Interviewer: The target is an HTH marR-type domain-containing protein from Actinomycetes.

Target sequence: MTSSARGSRRAAMSPTTGRDRLPGRRPVESPGAGNAVMERLQEVGVLTRVVEQGLSGALGINATDLAAMEHLTTDGPLTAKDLADRLRVSTAASTHIVDRLEKAGHIVRRPHPTDRRKVMVEPVAESMDRLFGHLRPLLRGVEGLVEALAPRDRDVVEAFLAGVVQVYTDTADSFPQG

Starting minibinder: SPSLEEVIYLARYFLYAVYDELGKKDEESFERAERMINFYREILEEYNEKHPDPKVPFLLRLIDSFEEKLRRRRQ

A model of the two together, with the target as the first chain:
Amino acid sequence: MTSSARGSRRAAMSPTTGRDRLPGRRPVESPGAGNAVMERLQEVGVLTRVVEQGLSGALGINATDLAAMEHLTTDGPLTAKDLADRLRVSTAASTHIVDRLEKAGHIVRRPHPTDRRKVMVEPVAESMDRLFGHLRPLLRGVEGLVEALAPRDRDVVEAFLAGVVQVYTDTADSFPQG
Amino acid sequence: SPSLEEVIYLARYFLYAVYDELGKKDEESFERAERMINFYREILEEYNEKHPDPKVPFLLRLIDSFEEKLRRRRQ
């Protein structure tokens, strides 16, 4: 029997469907700790872009070409279509990226071993050496932090980061491709 | 026996580990890198005989480049 609704009743009648099942939305018992975690995640995102700018400069390639190299190093060999899907660009744009990287000597095209109609793109070993050489201090530093965690704490951190990856993936998928 | 996805996952750890050992530039680290390379080559060659996938020949070519780098650094 609450008749003193100062307009809050109209706000409460929002027609939202109830599809907010995103992980990581539950309140934390320690609000200051929750805020600090979000601040660190934000800082990592900003610093990731700074590191990528440095890598682009060191390799003499633009940001989109670096993203392609990262996917090829991680998950290659790939077709131009597979690369387009990972970059979230058209196949035509992916082909242009592959052409630039091949001209620059960073990738090679090879036929698929069992379907010669398929062309696979893979990174050149010297380019991978340069990429890993620049990333080595970062990778060593983060590995050391992971190793310093107790196994139970590693499991907690992994579960949290998996949730963050899913939230980012869902958010990226929500944008229209123009 | 490991799945292809497990083999590829282990290869990523392997790449990082080999690059790290090579960056230390001492003979003990080069010996560890060589052992890692030989171990992984054996696994990849055995897997490649069973399942032709472009990722495995690529990893074998990458291993060839690591072996060449080791040979050059030991000269």

Designer: All the structures and outcomes here are computed predictions, not measurements.

Interviewer: We begin with D20S/F58M/R61H. What do those binder residues touch?

Designer: Asp20, on helix 1, forms salt bridges with the target's Arg136 and Arg140. On helix 3, Phe58 rests on target Pro77, Glu122 and Pro123, while Arg61 pairs with target Glu122 beside Arg110. Predicted binding is sharply reduced, and no reliable pose emerges. Losing charge pairs and an aromatic ring together may be too much. The starting design remains our template.

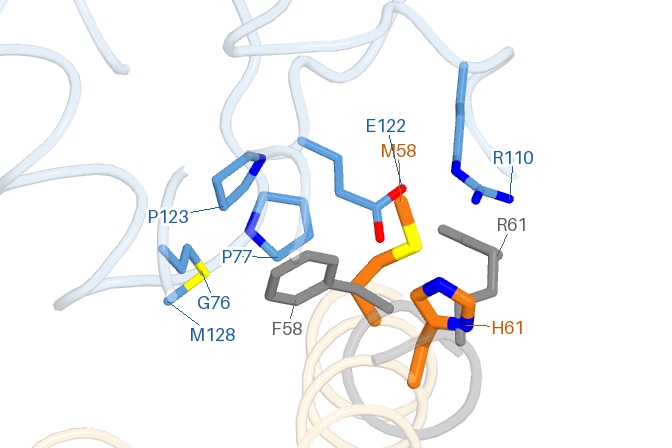
F58M/R61H near target Pro77, Arg110 and Glu122, with old side chains gray, new ones orange and target residues blue. The close-ups each come from a single predicted structure, whose polar contacts are dashed; only those that persist from model to model count as bonds in the text.

Interviewer: What about Y9E/Y19F/K24E?

Designer: All are on helix 1. Tyr9 has no stable contact, Tyr19 lies against target Asp129 and Phe132, and Lys24 grazes target Arg136. Predicted affinity rises, making this the template. Phe19 adds contact with target Met128, Glu24 forms salt bridges with target Arg136 and Arg140, and Glu9 stays unengaged. Plausibly, phenylalanine suits the greasy patch, and the charge reversal turns repulsion into attraction.

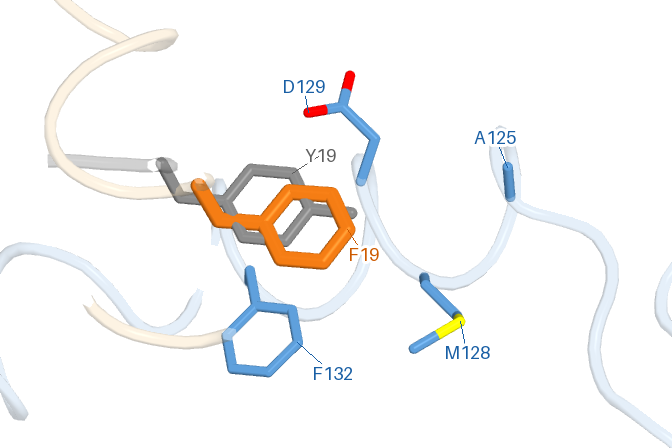
Y19F beside target Met128, Asp129 and Phe132.

Interviewer: And L15T/K69I?

Designer: Leu15 only brushes target Thr73 and Met128, and Lys69 pairs with target Asp129. Computed binding goes up, so both mutations carry forward. Thr15 packs against target Phe132. Ile69 makes no lasting contact, but the binder's Arg73 takes over the salt bridge and its Pro57 meets target Pro113. The smaller residue at 15 may let the helix settle better, though neither mutation is tested alone.

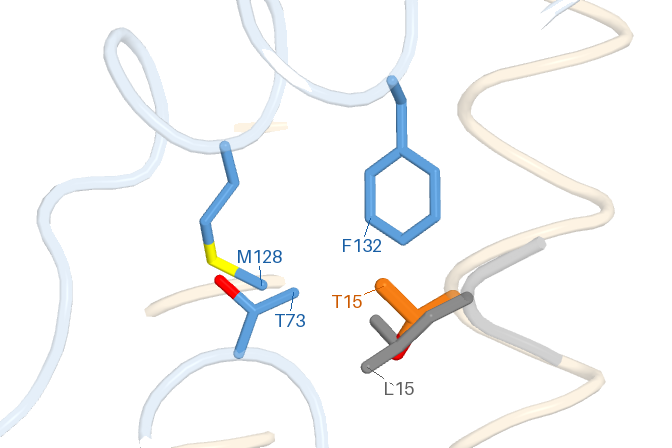
L15T with target Thr73, Met128 and Phe132.

Interviewer: How does Y16S/R61Q fare?

Designer: Tyr16 packs against target Leu139 and Glu143, hydrogen bonding to the latter, and Arg61 pairs with target Glu122. Predicted affinity falls steeply, leaving the pose uncertain. Serine is probably too short to replace the ring, and glutamine lacks the charge for a salt bridge.

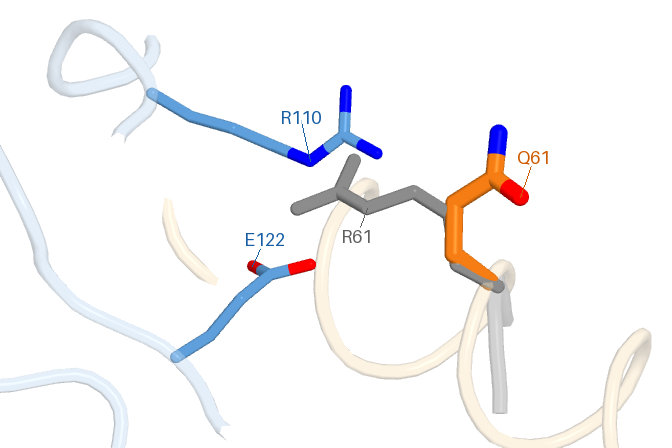
R61Q overlaid on the template's pose, near target Arg110 and Glu122.

Interviewer: Suppose we restore two starting residues with F19Y/E24K.

Designer: Phe19 sits on target Met128, Asp129 and Phe132, and Glu24 pairs with target Arg136 and Arg140. Computed binding goes far down. Tyr19 keeps that packing and even hydrogen bonds to the target's Ala125 backbone, but Lys24 puts a positive charge near target Arg140, and the binder's Tyr16 and Asp20 lose some packing. Repulsion is the likelier cause. Since Glu9 is still present, this suggests the earlier gain owes much to Phe19, Glu24 or both.

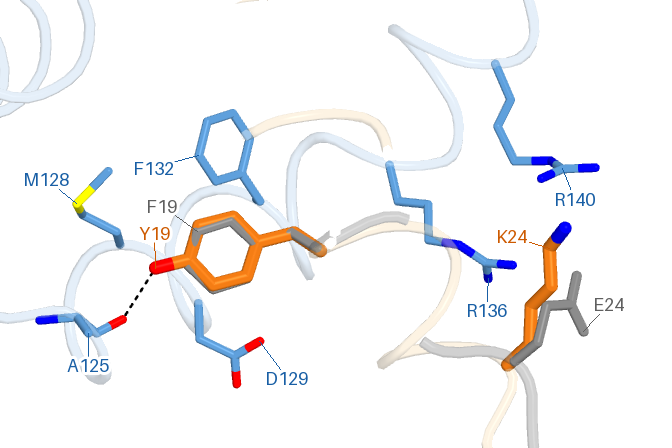
F19Y/E24K with target Ala125, Met128, Phe132, Arg136 and Arg140.

Interviewer: What happens with Y16K/R61W?

Designer: Tyr16 covers target Leu139 and bonds to Glu143, while Arg61 lies along target Arg110 and pairs with Glu122. Predicted binding is greatly reduced, without a dependable pose. Lysine might have paired with Glu143, but it offers no flat ring and could be repelled by the target's nearby arginines. Tryptophan gives up the charge at 61.

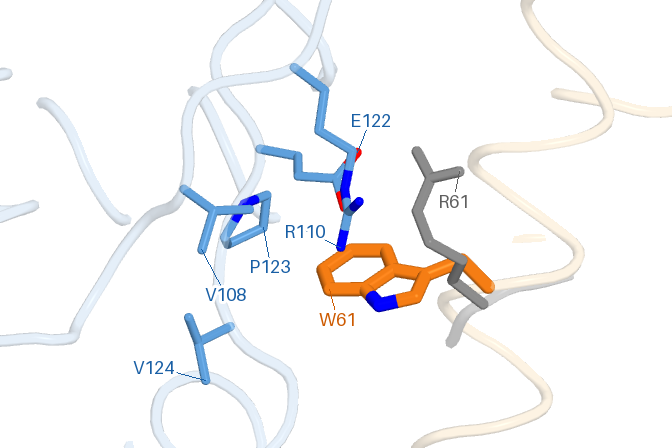
R61W overlaid on the template's pose, near target Arg110, Glu122 and Pro123.

Interviewer: And T15I/R61D?

Designer: Thr15 touches target Phe132, and Arg61 sits between the target's positive Arg110 and negative Glu122. There is a large fall in predicted affinity, and the binder cannot be placed with confidence. An acid might seem a good match for Arg110, but it would also face Glu122, which may matter more. Ile15 could share the blame.

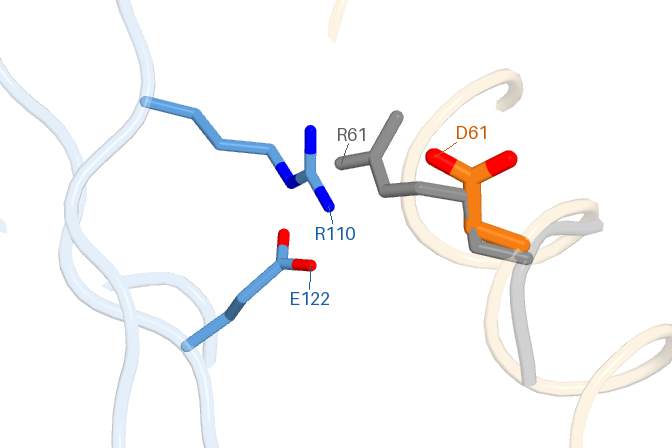
R61D overlaid on the template's pose, with target Arg110 and Glu122.

Interviewer: What does F19E/D20E do?

Designer: Phe19 packs on target Met128, Asp129 and Phe132, and Asp20 engages target Arg136 and Arg140. Computed binding goes down heavily, with no trustworthy pose. Glu19 would bring a charge onto a greasy patch beside another acid, which looks costly. Glu20 keeps its charge, though its extra length might disturb the pairing.

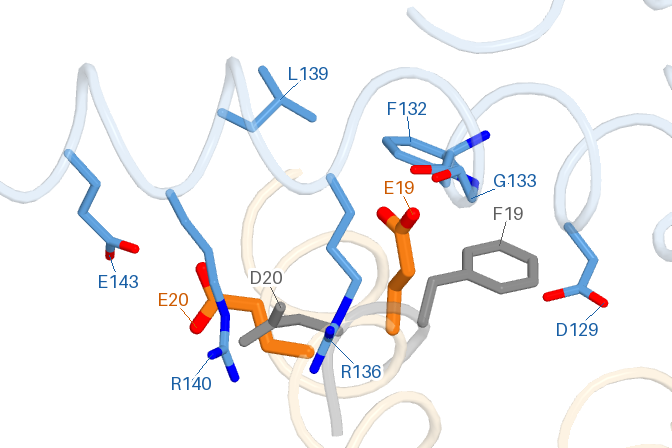
F19E/D20E overlaid on the template's pose, near target Asp129, Phe132, Arg136 and Arg140.

Interviewer: How about P54S/R73Y, at opposite ends of helix 3?

Designer: Pro54 nestles against target His112, Pro113 and Met120, and Arg73 pairs with target Asp129. Predicted binding is much reduced, and the pose becomes unreliable. Serine lacks proline's rigid, nonpolar ring, and tyrosine cannot form a salt bridge, so both ends may loosen.

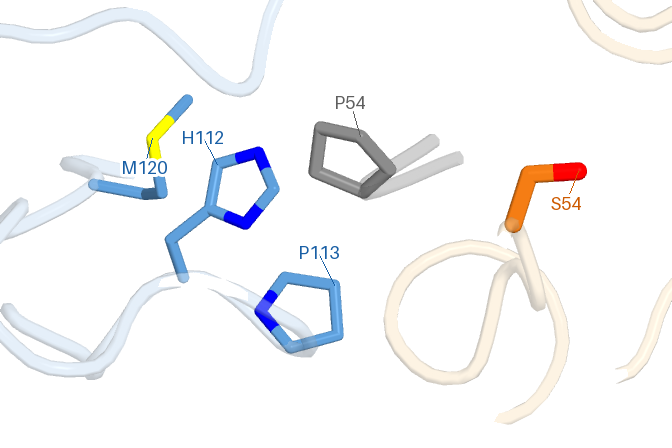
P54S overlaid on the template's pose, with target His112, Pro113 and Met120.

Interviewer: What comes of Y16W/L62A?

Designer: Tyr16 contacts target Leu139 and Glu143, and Leu62 contacts target Ala125 and Met128. Predicted affinity falls a long way. Trp16 spreads over target Phe132, Arg136, Leu139 and Arg140 but misses the hydrogen bond to Glu143. Ala62 loses touch with the target, although the binder's Phe66 now reaches Met128. The binder's Glu24 and Pro57 also lose packing. The larger ring apparently cannot make up for these losses.

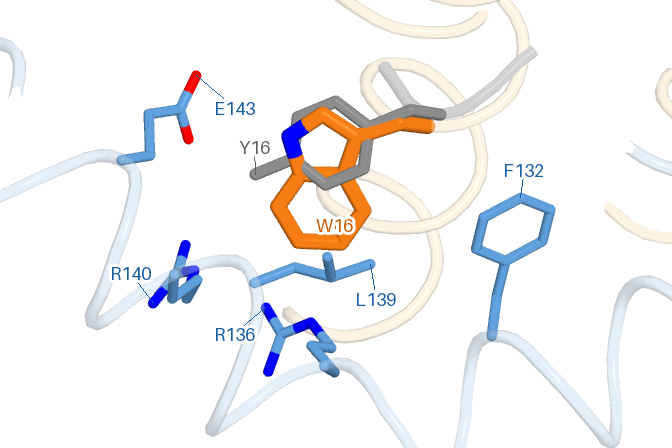
Y16W among target Phe132, Arg136, Leu139, Arg140 and Glu143.

Interviewer: And D20N/P57I?

Designer: Asp20 is salt-bridged to target Arg136 and Arg140, and Pro57 leans on target Pro113. Computed binding goes down. Asn20 manages only a hydrogen bond to Arg140, while Ile57 still meets Pro113. The binder's Phe58 gains target Gly76, but its Thr15 and Pro54 lose some packing. Asparagine is nearly aspartate's shape, so the missing charge is a likely culprit.

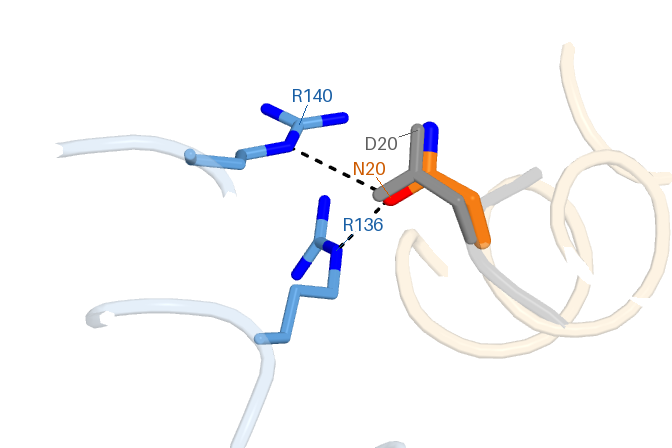
D20N facing target Arg136 and Arg140.

Interviewer: What about R12Y/G23L, both on helix 1?

Designer: Arg12 rests on target Thr74 and pairs with Asp75, while Gly23 scarcely reaches target Arg136. Predicted binding is reduced. Tyr12 hydrogen bonds to the target's Gly76 backbone, and Leu23 packs on target Gly133 and Arg136. However, the salt bridge is gone, Thr15 leaves target Phe132, and Tyr16 leaves target Glu143. The added bulk may nudge the helix out of position.

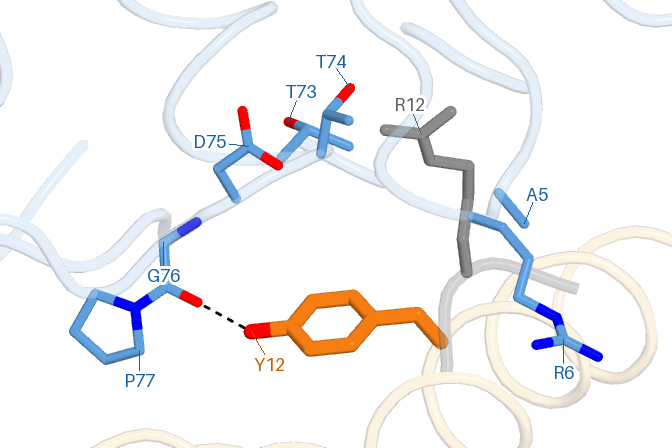
R12Y near target Thr74, Asp75 and Gly76.

Interviewer: Where does E24S/K55D/L62N lead?

Designer: Glu24 pairs with target Arg136 and Arg140. Lys55 hydrogen bonds to the backbone of target Asp75 and Gly76 and packs on Pro77, and Leu62 touches target Ala125 and Met128. Predicted affinity falls sharply, with no convincing pose. Each change could hurt: serine drops the charge, aspartate cannot donate those hydrogen bonds, and asparagine is a polar substitute on a nonpolar surface.

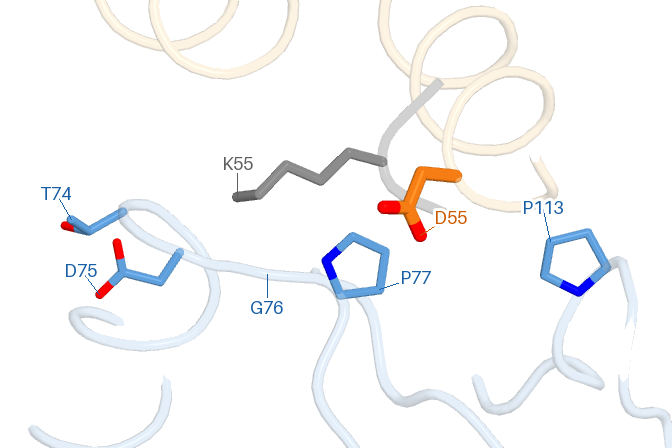
K55D overlaid on the template's pose, near target Asp75, Gly76 and Pro77.

Interviewer: And E24L/R61F?

Designer: Glu24 engages target Arg136 and Arg140, and Arg61 engages target Glu122. Computed binding goes down a great deal, and the placement is doubtful. Hydrophobic side chains seem poor replacements for these charge pairs. Every substitution of Arg61 so far accompanies a large loss, though always alongside other mutations.

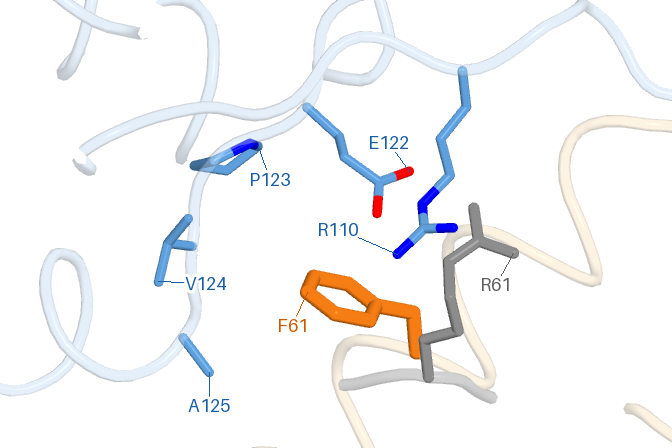
R61F overlaid on the template's pose, with target Arg110, Glu122 and Pro123.

Interviewer: What happens with T15I/L62H?

Designer: Thr15 lies against target Phe132, and Leu62 against target Ala125 and Met128. Predicted binding is strongly reduced, and the binder shifts. Ile15 keeps Phe132 and adds target Thr74. His62 hydrogen bonds to the target's Thr73 backbone and packs from Pro77 across to Met128. Meanwhile, the binder's Glu24, Pro54 and Lys55 lose packing, and its Asp20 approaches the like-charged target Glu143. The local gains seem to come at the expense of the overall fit.

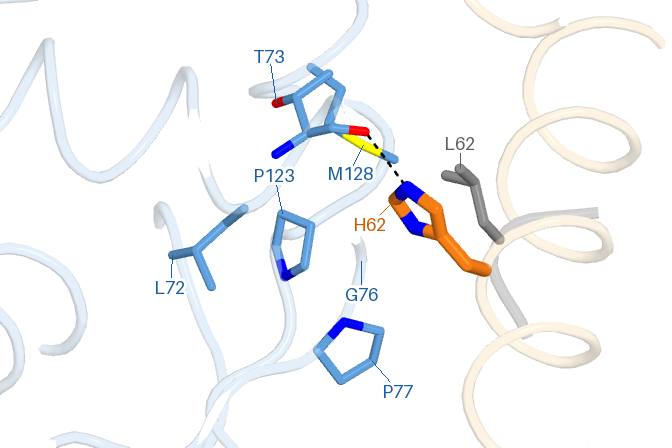
L62H near target Thr73, Pro77 and Met128, with the old binder overlaid on the new pose.

Interviewer: How does V18T/N38K fare?

Designer: Neither Val18 on helix 1 nor Asn38 on helix 2 has a persistent target contact. Predicted binding is improved, and this becomes the template. Thr18 and Lys38 also stay clear of the target, so contacts do not explain the gain. An effect on the binder's own fold is possible.

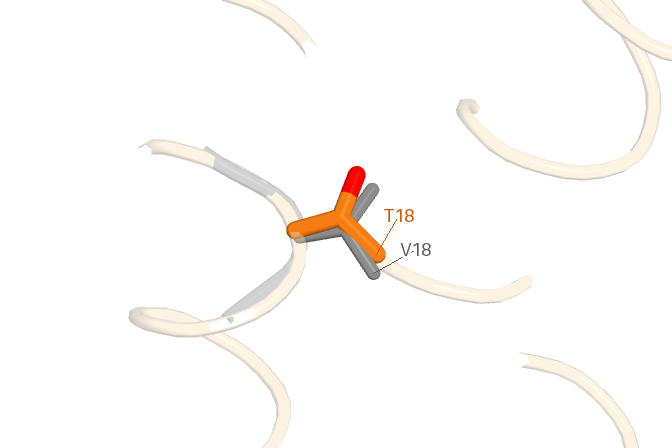
V18T, with no target residue close enough to be drawn.

Interviewer: And A11G/P52I?

Designer: Ala11 makes no regular contact, and Pro52, in a binder loop, touches target Thr114. Predicted binding is essentially unchanged, so the template stays. Gly11 remains unengaged and Ile52 keeps the Thr114 contact, suggesting some tolerance at this edge.

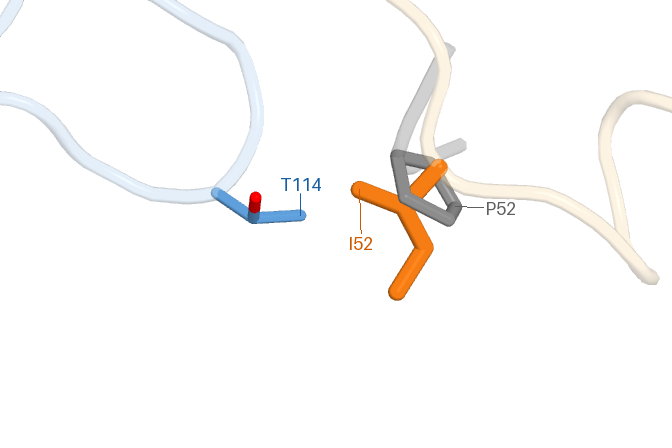
P52I beside target Thr114.

Interviewer: What about F19Y/F58L?

Designer: Phe19 packs on target Met128, Asp129 and Phe132, and Phe58 on target Pro77, Glu122, Pro123 and Met128. Predicted affinity falls markedly, and no clear pose remains. Earlier designs hold a pose with Tyr19, so suspicion leans toward Leu58, which may be unable to cover the prolines as a flat ring does.

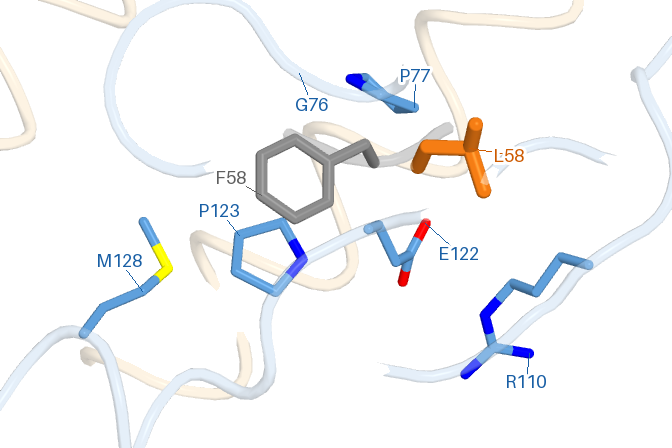
F58L overlaid on the template's pose, near target Pro77, Pro123 and Met128.

Interviewer: Which design is best overall?

Designer: The template from the V18T/N38K round, which carries Y9E/L15T/V18T/Y19F/K24E/N38K/K69I. Its predicted binding is greatly improved over the start, and its modelled interface is confident.

Its sequence: SPSLEEVIELARYFTYATFDELGEKDEESFERAERMIKFYREILEEYNEKHPDPKVPFLLRLIDSFEEILRRRRQ

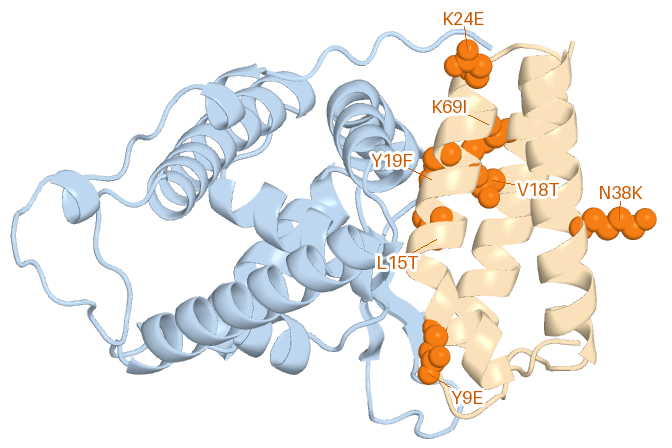
The final complex, with the target pale blue, the binder pale orange and side chains that differ from the start as orange spheres.

Interviewer: So what does this target want from a binder?

Designer: The predictions favor matched charges around a well-fitted nonpolar center, though no mutation is tested alone. On helix 1, they favor acids at 20 and 24 for the target's Arg136 and Arg140, and Arg12 for target Asp75. Phe19 and the small Thr15 suit the patch around target Phe132, while Tyr16 both packs on target Leu139 and hydrogen bonds to Glu143, which the binder's Tyr13 also reaches.

On helix 3, they favor Pro54 against target His112 and Pro113, Lys55 by the target's Gly76 backbone, an aromatic ring at 58 over the target's prolines, and Leu62 on target Met128. Arg61 and Arg73 supply positive partners for target Glu122 and Asp129.

They disfavor neutralizing or reversing those charges, putting charged or strongly polar groups at 19 or 62, shrinking the packing residues, and adding bulk that gains local contacts while displacing established ones.